**A nanobody against ribosomal protein bL21: reading an interface one substitution at a time**

Our target is bL21, a protein of the large ribosomal subunit, here from Bacteroidota; the sequence shown may be one domain of it. The binder is a nanobody, a single antibody domain that grips mainly with three loops, CDR1, CDR2 and CDR3. Structures and outcomes alike in this talk are computed; nothing has been measured. Both chains are numbered sequentially.

Target sequence: MFAIVELGGKQFKITEGKKLYIDRLNAELESILEVDKVYLIANDEGVKVGKPIVEGAKVTIKVLEHLKGPKVTVFKKKRRKGYRVKKGFRPYLTKVEVLNIKA

Starting design: QVQLVESGGGLVQAGGSLRLSCAASGFNVRTVLSRWYRQAPGKEREWVAAITSGDGLTYYADSVKGRFTISRDNAKNTVYLQMNSLKPEDTAVYYCNVQKIYASSGEFNYWGQGTQVTVSA

Structure prediction before any mutation:
Amino acid sequence: MFAIVELGGKQFKITEGKKLYIDRLNAELESILEVDKVYLIANDEGVKVGKPIVEGAKVTIKVLEHLKGPKVTVFKKKRRKGYRVKKGFRPYLTKVEVLNIKA
Amino acid sequence: QVQLVESGGGLVQAGGSLRLSCAASGFNVRTVLSRWYRQAPGKEREWVAAITSGDGLTYYADSVKGRFTISRDNAKNTVYLQMNSLKPEDTAVYYCNVQKIYASSGEFNYWGQGTQVTVSA
Repeated sequence: MFAIVELGGKQFKITEGKKLYIDRLNAELESILEVDKVYLIANDEGVKVGKPIVEGAKVTIKVLEHLKGPKVTVFKKKRRKGYRVKKGFRPYLTKVEVLNIKA
Repeated sequence: QVQLVESGGGLVQAGGSLRLSCAASGFNVRTVLSRWYRQAPGKEREWVAAITSGDGLTYYADSVKGRFTISRDNAKNTVYLQMNSLKPEDTAVYYCNVQKIYASSGEFNYWGQGTQVTVSA
């Protein structure tokens, strides 16, 4: 089973037990949170696609850590110009664990 | 208006038991995530237990697993924390919290006033 969910304003493909880094949440460490912005759920029984969210679906997450991530450097192939490398930028992140996905 | 009132705290000897209650008004406890936190003097508030909205899945901090049980009585609109095999390190003010995060803006997040639990050696 996987789901497409919005966490911290961005979309992620998640599975139960997955740990991931998202944009900083305003939440206490070790907090349990429920999230209902579930856009898609896929399991052995099929796929539910939201309109725009899957009604009745929710995801339970645990806040593990707040951190400042490593420097972000963006390089494009030389065939594309005009994008920039942002030296010294370190995003504020929250590490979370997906505890449960409810369809 | 939303209100959470904790009760059931007190003084108990090590090895004893207490049951905390968190009576809610102004909303239905079935529709929210309910959590217990605790704060000992000079320490940061720490999460203890949670029970999810609707389906009632339960989660516990490692320090209390096997000793504490969170539960919910939807008819009484009340969340409970059964605390068994209490230790002096469980001494703290215990807080009830409810929270919801919806797809739209706005965060539902309320705290009770707390109830003191003191475990003597």

Let us see how this starting design sits in its model. Its centre lies along the target's strand Ile32-Leu33-Glu34. From CDR1, binder Leu33 rests against all three of those residues, and the side chain of binder Arg35 hydrogen-bonds to the backbone of target Ile32. From CDR2, binder Ala50 also touches Ile32, while binder Ser53 hydrogen-bonds to target Glu34 and Lys58 through both its backbone and its side chain. Binder Asp55 forms a salt bridge with Lys58, binder Leu57 meets Asn100, and binder Tyr59 covers Thr60 and Leu99. Framework residues Tyr37 and Trp47 add contacts with target Glu28, Glu30 and Ile32. CDR3 contributes little steady contact.

Each candidate below changes the best design so far, which I call the parent sequence.

1. The first candidate is Ser53→Tyr, in CDR2. What it does to predicted binding, relative to the parent sequence, is reduce it, and by a wide margin. In the parent, Ser53 hydrogen-bonds to target Glu34 and Lys58. With Tyr53 the model finds no placement it can trust, so the new contacts are unknown. A plausible reason is bulk: tyrosine is far larger than serine. The parent sequence stays.

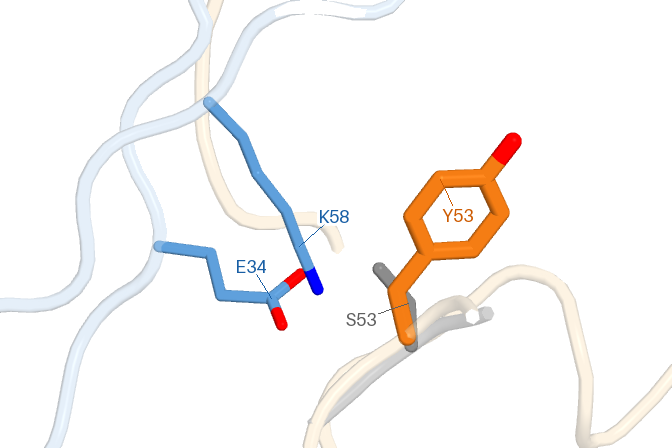
Ser53→Tyr laid onto the earlier design's pose, with the old side chain in gray, the new one in orange, and target Glu34 and Lys58 in blue. Only one of the repeated predictions is pictured each time, with dashes for its possible hydrogen bonds; the text counts only contacts that most of the models share.

2. Next comes Ser105→Tyr, in CDR3. In this variant, the predicted bond with the target is about as strong as in the parent sequence. Ser105 has no steady partner on the target; Tyr105 lies against target Lys37. That extra contact probably sits at the margin of the interface and adds little by itself. The substitution is not carried forward.

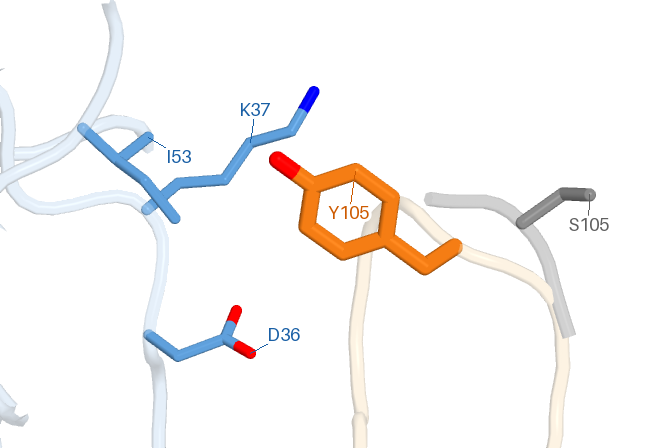
Ser105→Tyr, shown with target Asp36, Lys37 and Ile53.

3. Now three changes together: Thr52→Tyr + Ser53→Leu in CDR2, and Ile101→Asn in CDR3. If they are engineered into this binder, the target is predicted to find it a much looser partner. Thr52 and Ile101 make only light contact in the parent, whereas Ser53 holds Glu34 and Lys58 by hydrogen bonds. The variant has no dependable pose. Leucine's side chain cannot hydrogen-bond, which may contribute, but the three effects cannot be separated. The parent sequence stands.

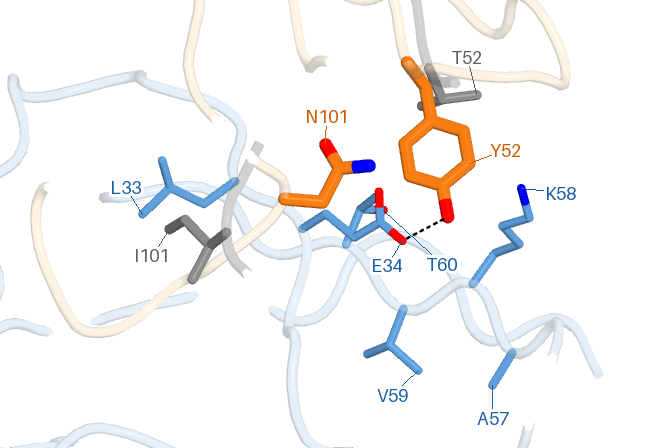
Thr52→Tyr and Ile101→Asn, shown with target Leu33, Glu34, Ala57, Lys58, Val59 and Thr60.

4. Another trio: Asp55→Trp + Tyr59→Met in CDR2, with Tyr102→Arg in CDR3. Predicted binding verdict with these in the binder: badly worsened. The parent's Asp55 pairs its negative charge with target Lys58, and its Tyr59 covers target Thr60 and Leu99; Tyr102 has no steady contact. The model gives the variant no reliable position. Tryptophan carries no charge to answer the lysine, a likely part of the problem, though the blame cannot be divided. None of the three is kept.

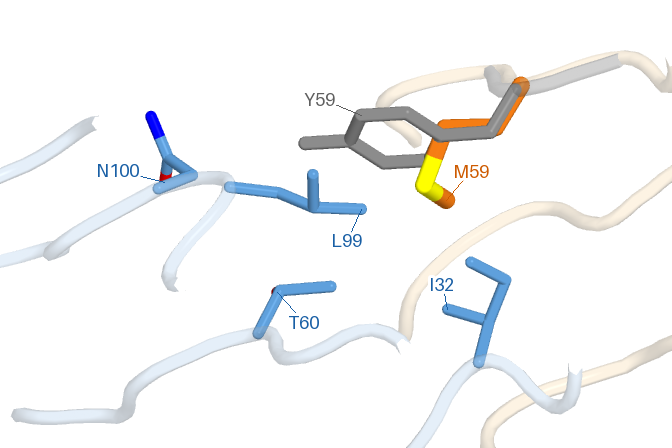
Tyr59→Met laid onto the earlier design's pose, with target Ile32, Thr60, Leu99 and Asn100.

5. We move to CDR1 with Arg35→Trp. If the binder is given this substitution, it will likely bind the target far worse. The Arg35 side chain hydrogen-bonds to the backbone of target Ile32, and with Trp35 the modelled complex loses its definition. Tryptophan is bulky and mostly nonpolar, so it is probably a poor stand-in for a polar side chain here. The parent sequence remains unchanged.

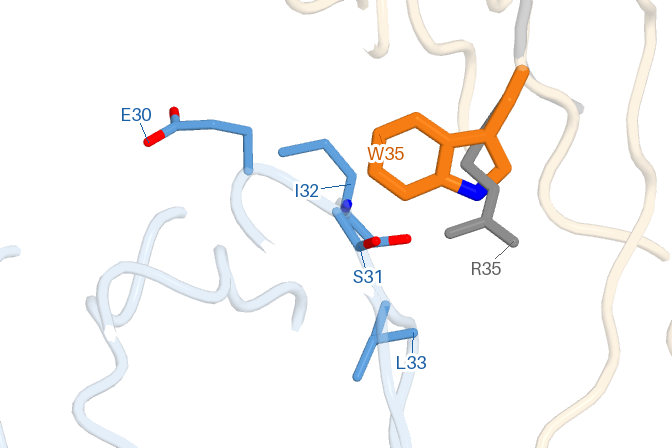
Arg35→Trp laid onto the earlier design's pose, with target Glu30, Ser31, Ile32 and Leu33.

6. Three CDR2 changes follow: Ala50→Gly + Ser53→Val + Asp55→Ala. What this set does to predicted binding, relative to the parent sequence, is reduce it sharply. The parent has Ala50 against target Ile32, Ser53 hydrogen-bonded to Glu34 and Lys58, and Asp55 in its salt bridge with Lys58. No trustworthy arrangement emerges for the variant. All three new side chains are nonpolar, so lost polarity and charge are the likely trouble, with no way to rank the three. The parent sequence continues.

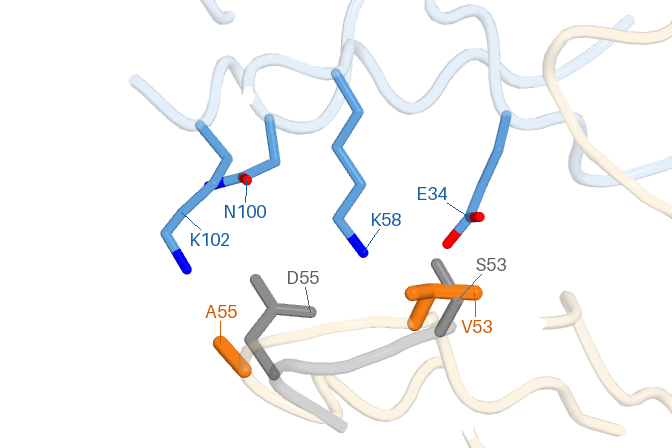
Ser53→Val and Asp55→Ala laid onto the earlier design's pose, with target Glu34, Lys58, Asn100 and Lys102.

7. Here is Ala50→Tyr alone, again in CDR2. In this variant, the predicted bond with the target is much weaker than in the parent sequence. Ala50 is a small side chain touching target Ile32 near the middle of the interface. Put Tyr50 there and the model cannot place the binder with any certainty. The likeliest explanation is size, since tyrosine needs much more room than alanine. The substitution is dropped.

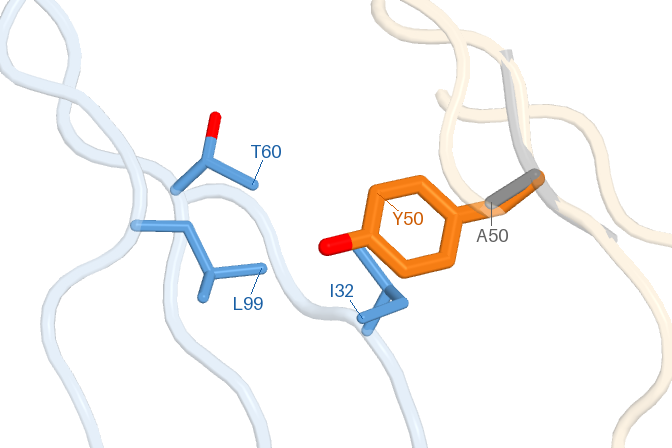
Ala50→Tyr laid onto the earlier design's pose, with target Ile32, Thr60 and Leu99.

8. This candidate joins three loops: Arg35→Asn in CDR1 + Leu57→Arg in CDR2 + Ser105→Tyr in CDR3. If they are engineered into this binder, the target is predicted to find it a tighter partner. Asn35 now only grazes target Ile32, and Tyr105 has no steady contact. Arg57, however, keeps the contact with target Asn100 that Leu57 had, and adds hydrogen bonds to Thr60 and Asn100. Those bonds may outweigh its awkward closeness to Lys58, another positive charge, but the gain belongs to the set. All three enter the new parent sequence.

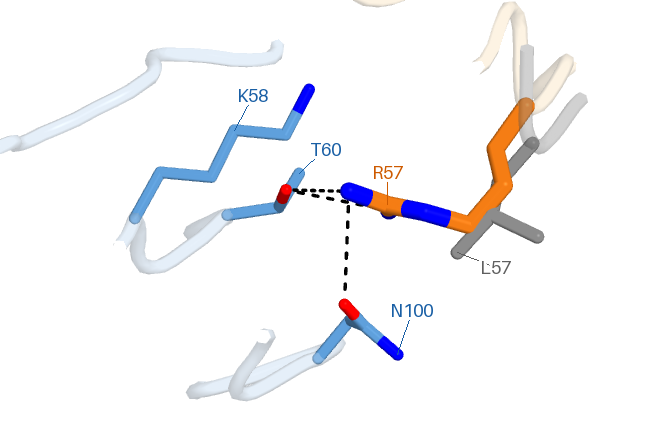
Leu57→Arg, shown with target Lys58, Thr60 and Asn100.

9. One of those new residues changes again: Arg57→Thr, in CDR2. Predicted binding verdict with threonine in the binder: much worsened. Arg57 hydrogen-bonds to target Thr60 and Asn100 in the parent, whereas the Thr57 model has no pose worth relying on. Threonine is polar but short, so it probably cannot replace arginine's reach. This suggests that Arg57 matters in the present parent sequence, which is retained.

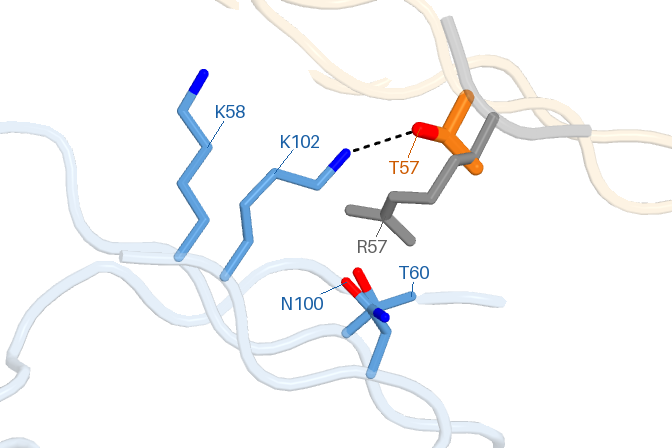
Arg57→Thr, shown with target Lys58, Thr60, Asn100 and Lys102.

10. Consider Ser53→Tyr + Asp55→Gln in CDR2, with Gln99→Ile in CDR3. If the binder is given all three, it will likely bind the target far worse. Ser53 and Asp55 still hold target Lys58 in the parent, by hydrogen bonds and a salt bridge, and Gln99 lightly touches target Leu33. The variant's placement is unresolved. Glutamine is polar but uncharged, so it cannot keep the salt bridge; bulk at position 53 may hurt too, as it seemed to when Tyr53 came alone. The parent sequence holds.

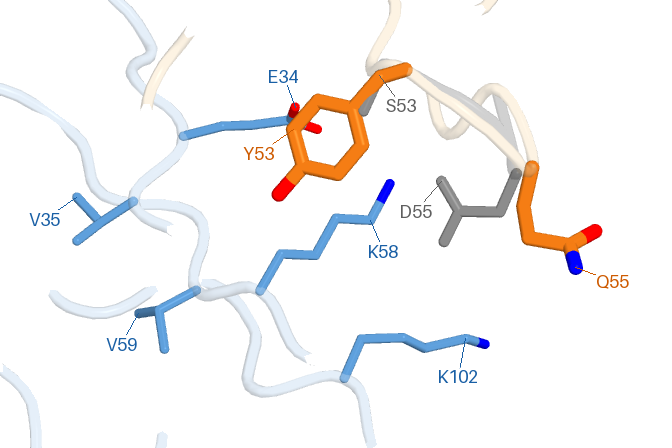
Ser53→Tyr and Asp55→Gln laid onto the earlier design's pose, with target Glu34, Val35, Lys58, Val59 and Lys102.

11. Position 53 once more, now Ser53→Arg by itself. What it does to predicted binding, relative to the parent sequence, is reduce it heavily. Again the serine's hydrogen bonds to target Glu34 and Lys58 are at stake, and again the model commits to no position. Arginine can hydrogen-bond, so polarity alone does not seem to be enough; its length, and its positive charge near Lys58, are likely handicaps. Ser53 stays.

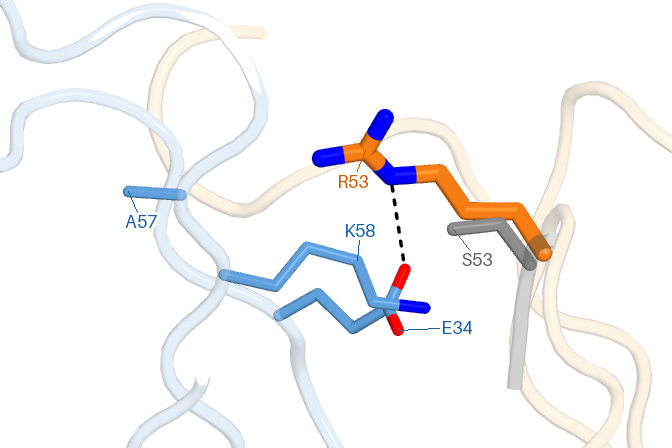
Ser53→Arg, shown with target Glu34, Ala57 and Lys58.

12. Three histidines arrive together: Leu33→His in CDR1, and Ile101→His + Tyr102→His in CDR3. In this variant, the predicted bond with the target is far weaker than in the parent sequence. Leu33 lies on target Ile32, Leu33 and Glu34, Ile101 lies on target Glu34 and Val35, and Tyr102 lightly touches Asp36. The new complex cannot be placed confidently. Histidine is more polar than leucine or isoleucine, which probably suits these greasy contacts poorly, but no single change can be blamed. The parent sequence is kept.

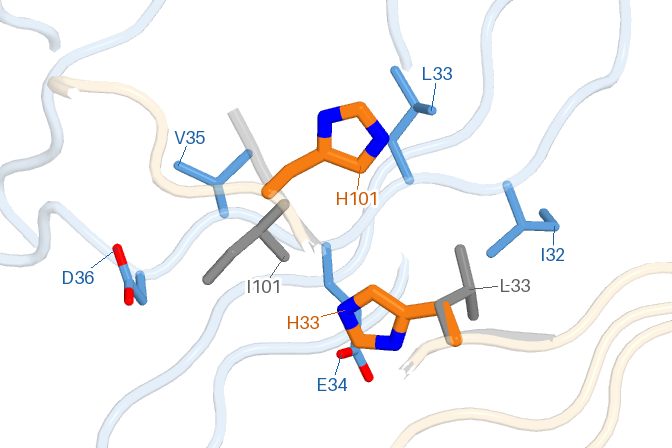
Leu33→His and Ile101→His laid onto the earlier design's pose, with target Ile32, Leu33, Glu34, Val35 and Asp36.

13. A small change in CDR3: Ala103→Ser. If it is engineered into this binder, the target is predicted to find it a tighter partner. Ala103 has only a slight contact with target Lys37; Ser103 hydrogen-bonds to target Asp36. Nearby, binder Tyr102 now reaches target Leu7 and Leu25, while binder Ile101 gives up its contact with Glu34. The added hydroxyl group, able to bond with an acidic residue, is the likely benefit. Ser103 joins the parent sequence.

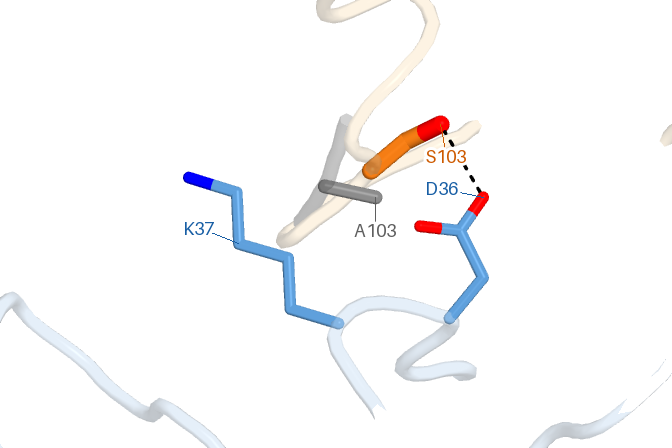
Ala103→Ser, shown with target Asp36 and Lys37.

14. The same position changes again, Ser103→Asn. Predicted binding verdict with asparagine in the binder: worsened. The hydrogen bond to target Asp36 disappears, and Asn103 finds no steady partner. Binder Tyr102 also leaves target Leu7 and Val35, although framework residues Tyr37 and Arg45 pick up contacts with Ser31 and Glu28. Asparagine is polar too, so its larger size may be what fits badly. Ser103 remains.

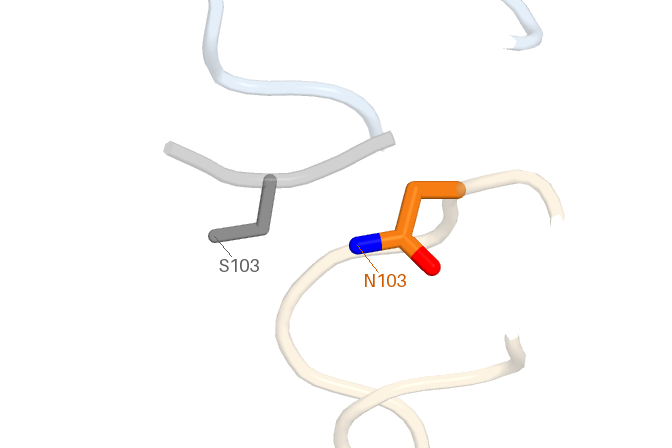
Ser103→Asn, with the old binder laid onto the new pose; no target residue is close enough to be drawn.

15. Back to CDR1 for Leu33→Ile. If the binder is given this substitution, it will likely bind the target better. Ile33 touches the same target residues as before, Ile32, Leu33 and Glu34. The differences lie around it: binder Asn35 now hydrogen-bonds to the backbone of target Ile32, Tyr37 to target Ser31, and Ile101 meets target Leu33, while a backbone bond between Tyr102 and Asp36 is lost. Perhaps isoleucine's different shape lets its neighbours settle. Ile33 is carried forward.

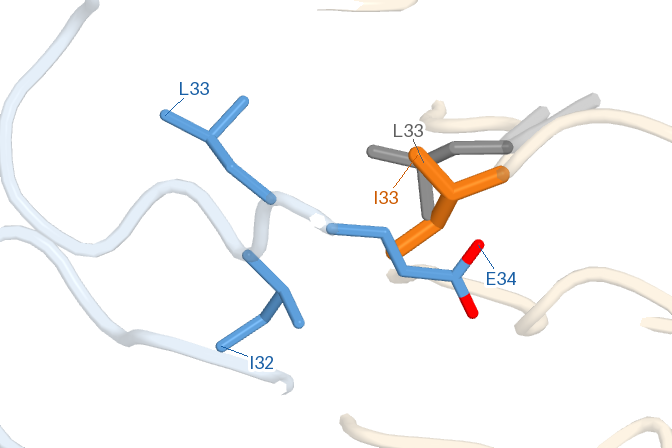
Leu33→Ile, shown with target Ile32, Leu33 and Glu34.

16. In CDR3 we have Gln99→Val. What it does to predicted binding, relative to the parent sequence, is reduce it by a large amount. Yet Gln99 rests on target Leu33, and so does Val99. The listed contacts do not explain the fall. Valine lacks glutamine's polar group, which may matter in some way they do not capture. Gln99 stays.

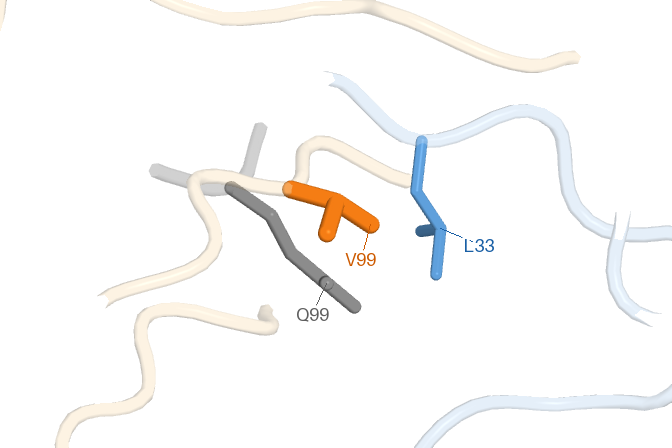
Gln99→Val, shown with target Leu33.

17. A little further along CDR3 is Ser104→Asn. In this variant, the predicted bond with the target is weaker than in the parent sequence. The backbone of Ser104 hydrogen-bonds to target Asp36; Asn104 has no steady contact, and binder Tyr105 also comes away from Asp36. Asparagine's larger side chain may disturb the loop here. The parent sequence keeps Ser104.

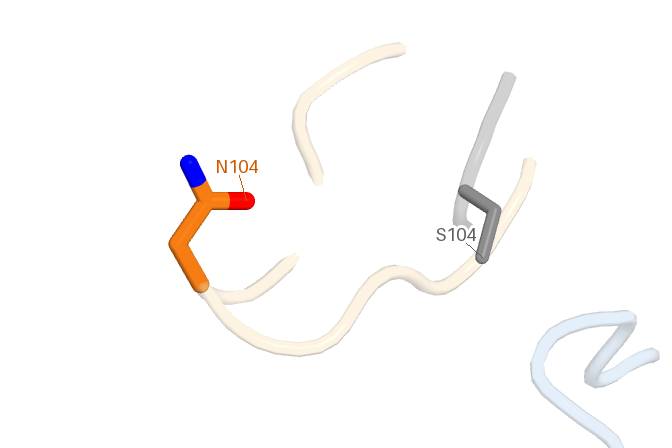
Ser104→Asn, with the old binder laid onto the new pose; no target residue is close enough to be drawn.

18. Finally, Tyr59→Leu, in CDR2. If it is engineered into this binder, the target is predicted to find it a far looser partner. Tyr59 covers target Ile32, Thr60 and Leu99, and with Leu59 no convincing pose remains. Leucine is greasy but has neither an aromatic ring nor a hydroxyl group, so grease alone is probably not enough. Tyr59 is retained.

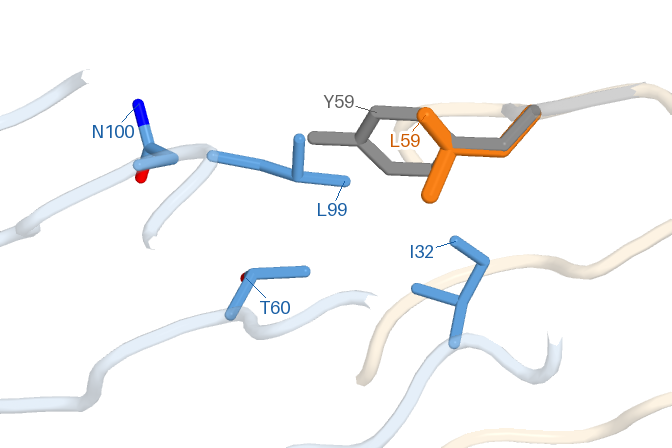
Tyr59→Leu laid onto the earlier design's pose, with target Ile32, Thr60, Leu99 and Asn100.

The overall best is therefore the parent sequence set by Leu33→Ile. It differs from the starting design by Leu33→Ile + Arg35→Asn + Leu57→Arg + Ala103→Ser + Ser105→Tyr, and is predicted to bind far better.

Final design: QVQLVESGGGLVQAGGSLRLSCAASGFNVRTVISNWYRQAPGKEREWVAAITSGDGRTYYADSVKGRFTISRDNAKNTVYLQMNSLKPEDTAVYYCNVQKIYSSYGEFNYWGQGTQVTVSA

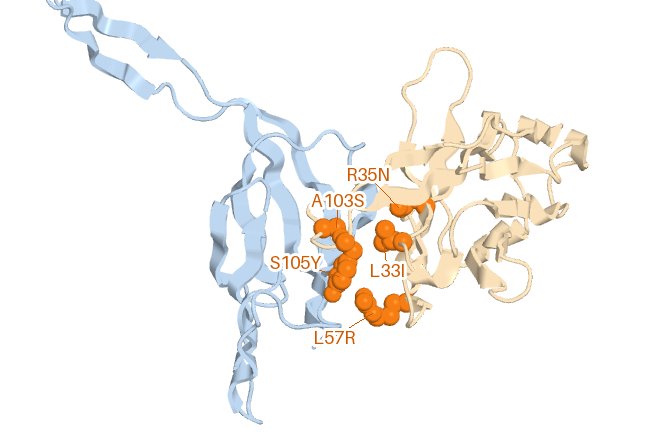
The whole final complex, with the target in pale blue, the binder in pale orange, and the side chains that differ from the start as orange spheres.

So what does this target want from a binder? Along its Ile32-Leu33-Glu34 strand, the predictions favor a greasy, well-shaped residue at binder position 33, where isoleucine does better than leucine, and a small one at position 50, where tyrosine fails. At position 35 they speak against tryptophan; asparagine came in with other changes, so its own share is unknown.

Around target Lys58, they favor serine at position 53: tyrosine and arginine each do badly alone, and leucine and valine do badly in company. An acid at position 55 makes sense against the lysine, but its replacements were only ever tested alongside other changes. Toward target Thr60 and Asn100, a long, hydrogen-bonding arginine at position 57 is preferred to threonine, and the aromatic tyrosine at position 59 to leucine.

In CDR3, small serines at positions 103 and 104 suit target Asp36 better than asparagine does, and glutamine at position 99 is worth keeping, for reasons the contacts leave open. Tyrosine at position 105 looks neutral when added alone to the starting design. Ile101 and Tyr102 touch greasy target residues, including Leu25 and Val35, but were changed only in groups, so their individual worth is unsettled. What the predictions advise against is bulk at positions 50 and 53, and trading away the polar or charged partners that face Lys58, Asp36 and Asn100.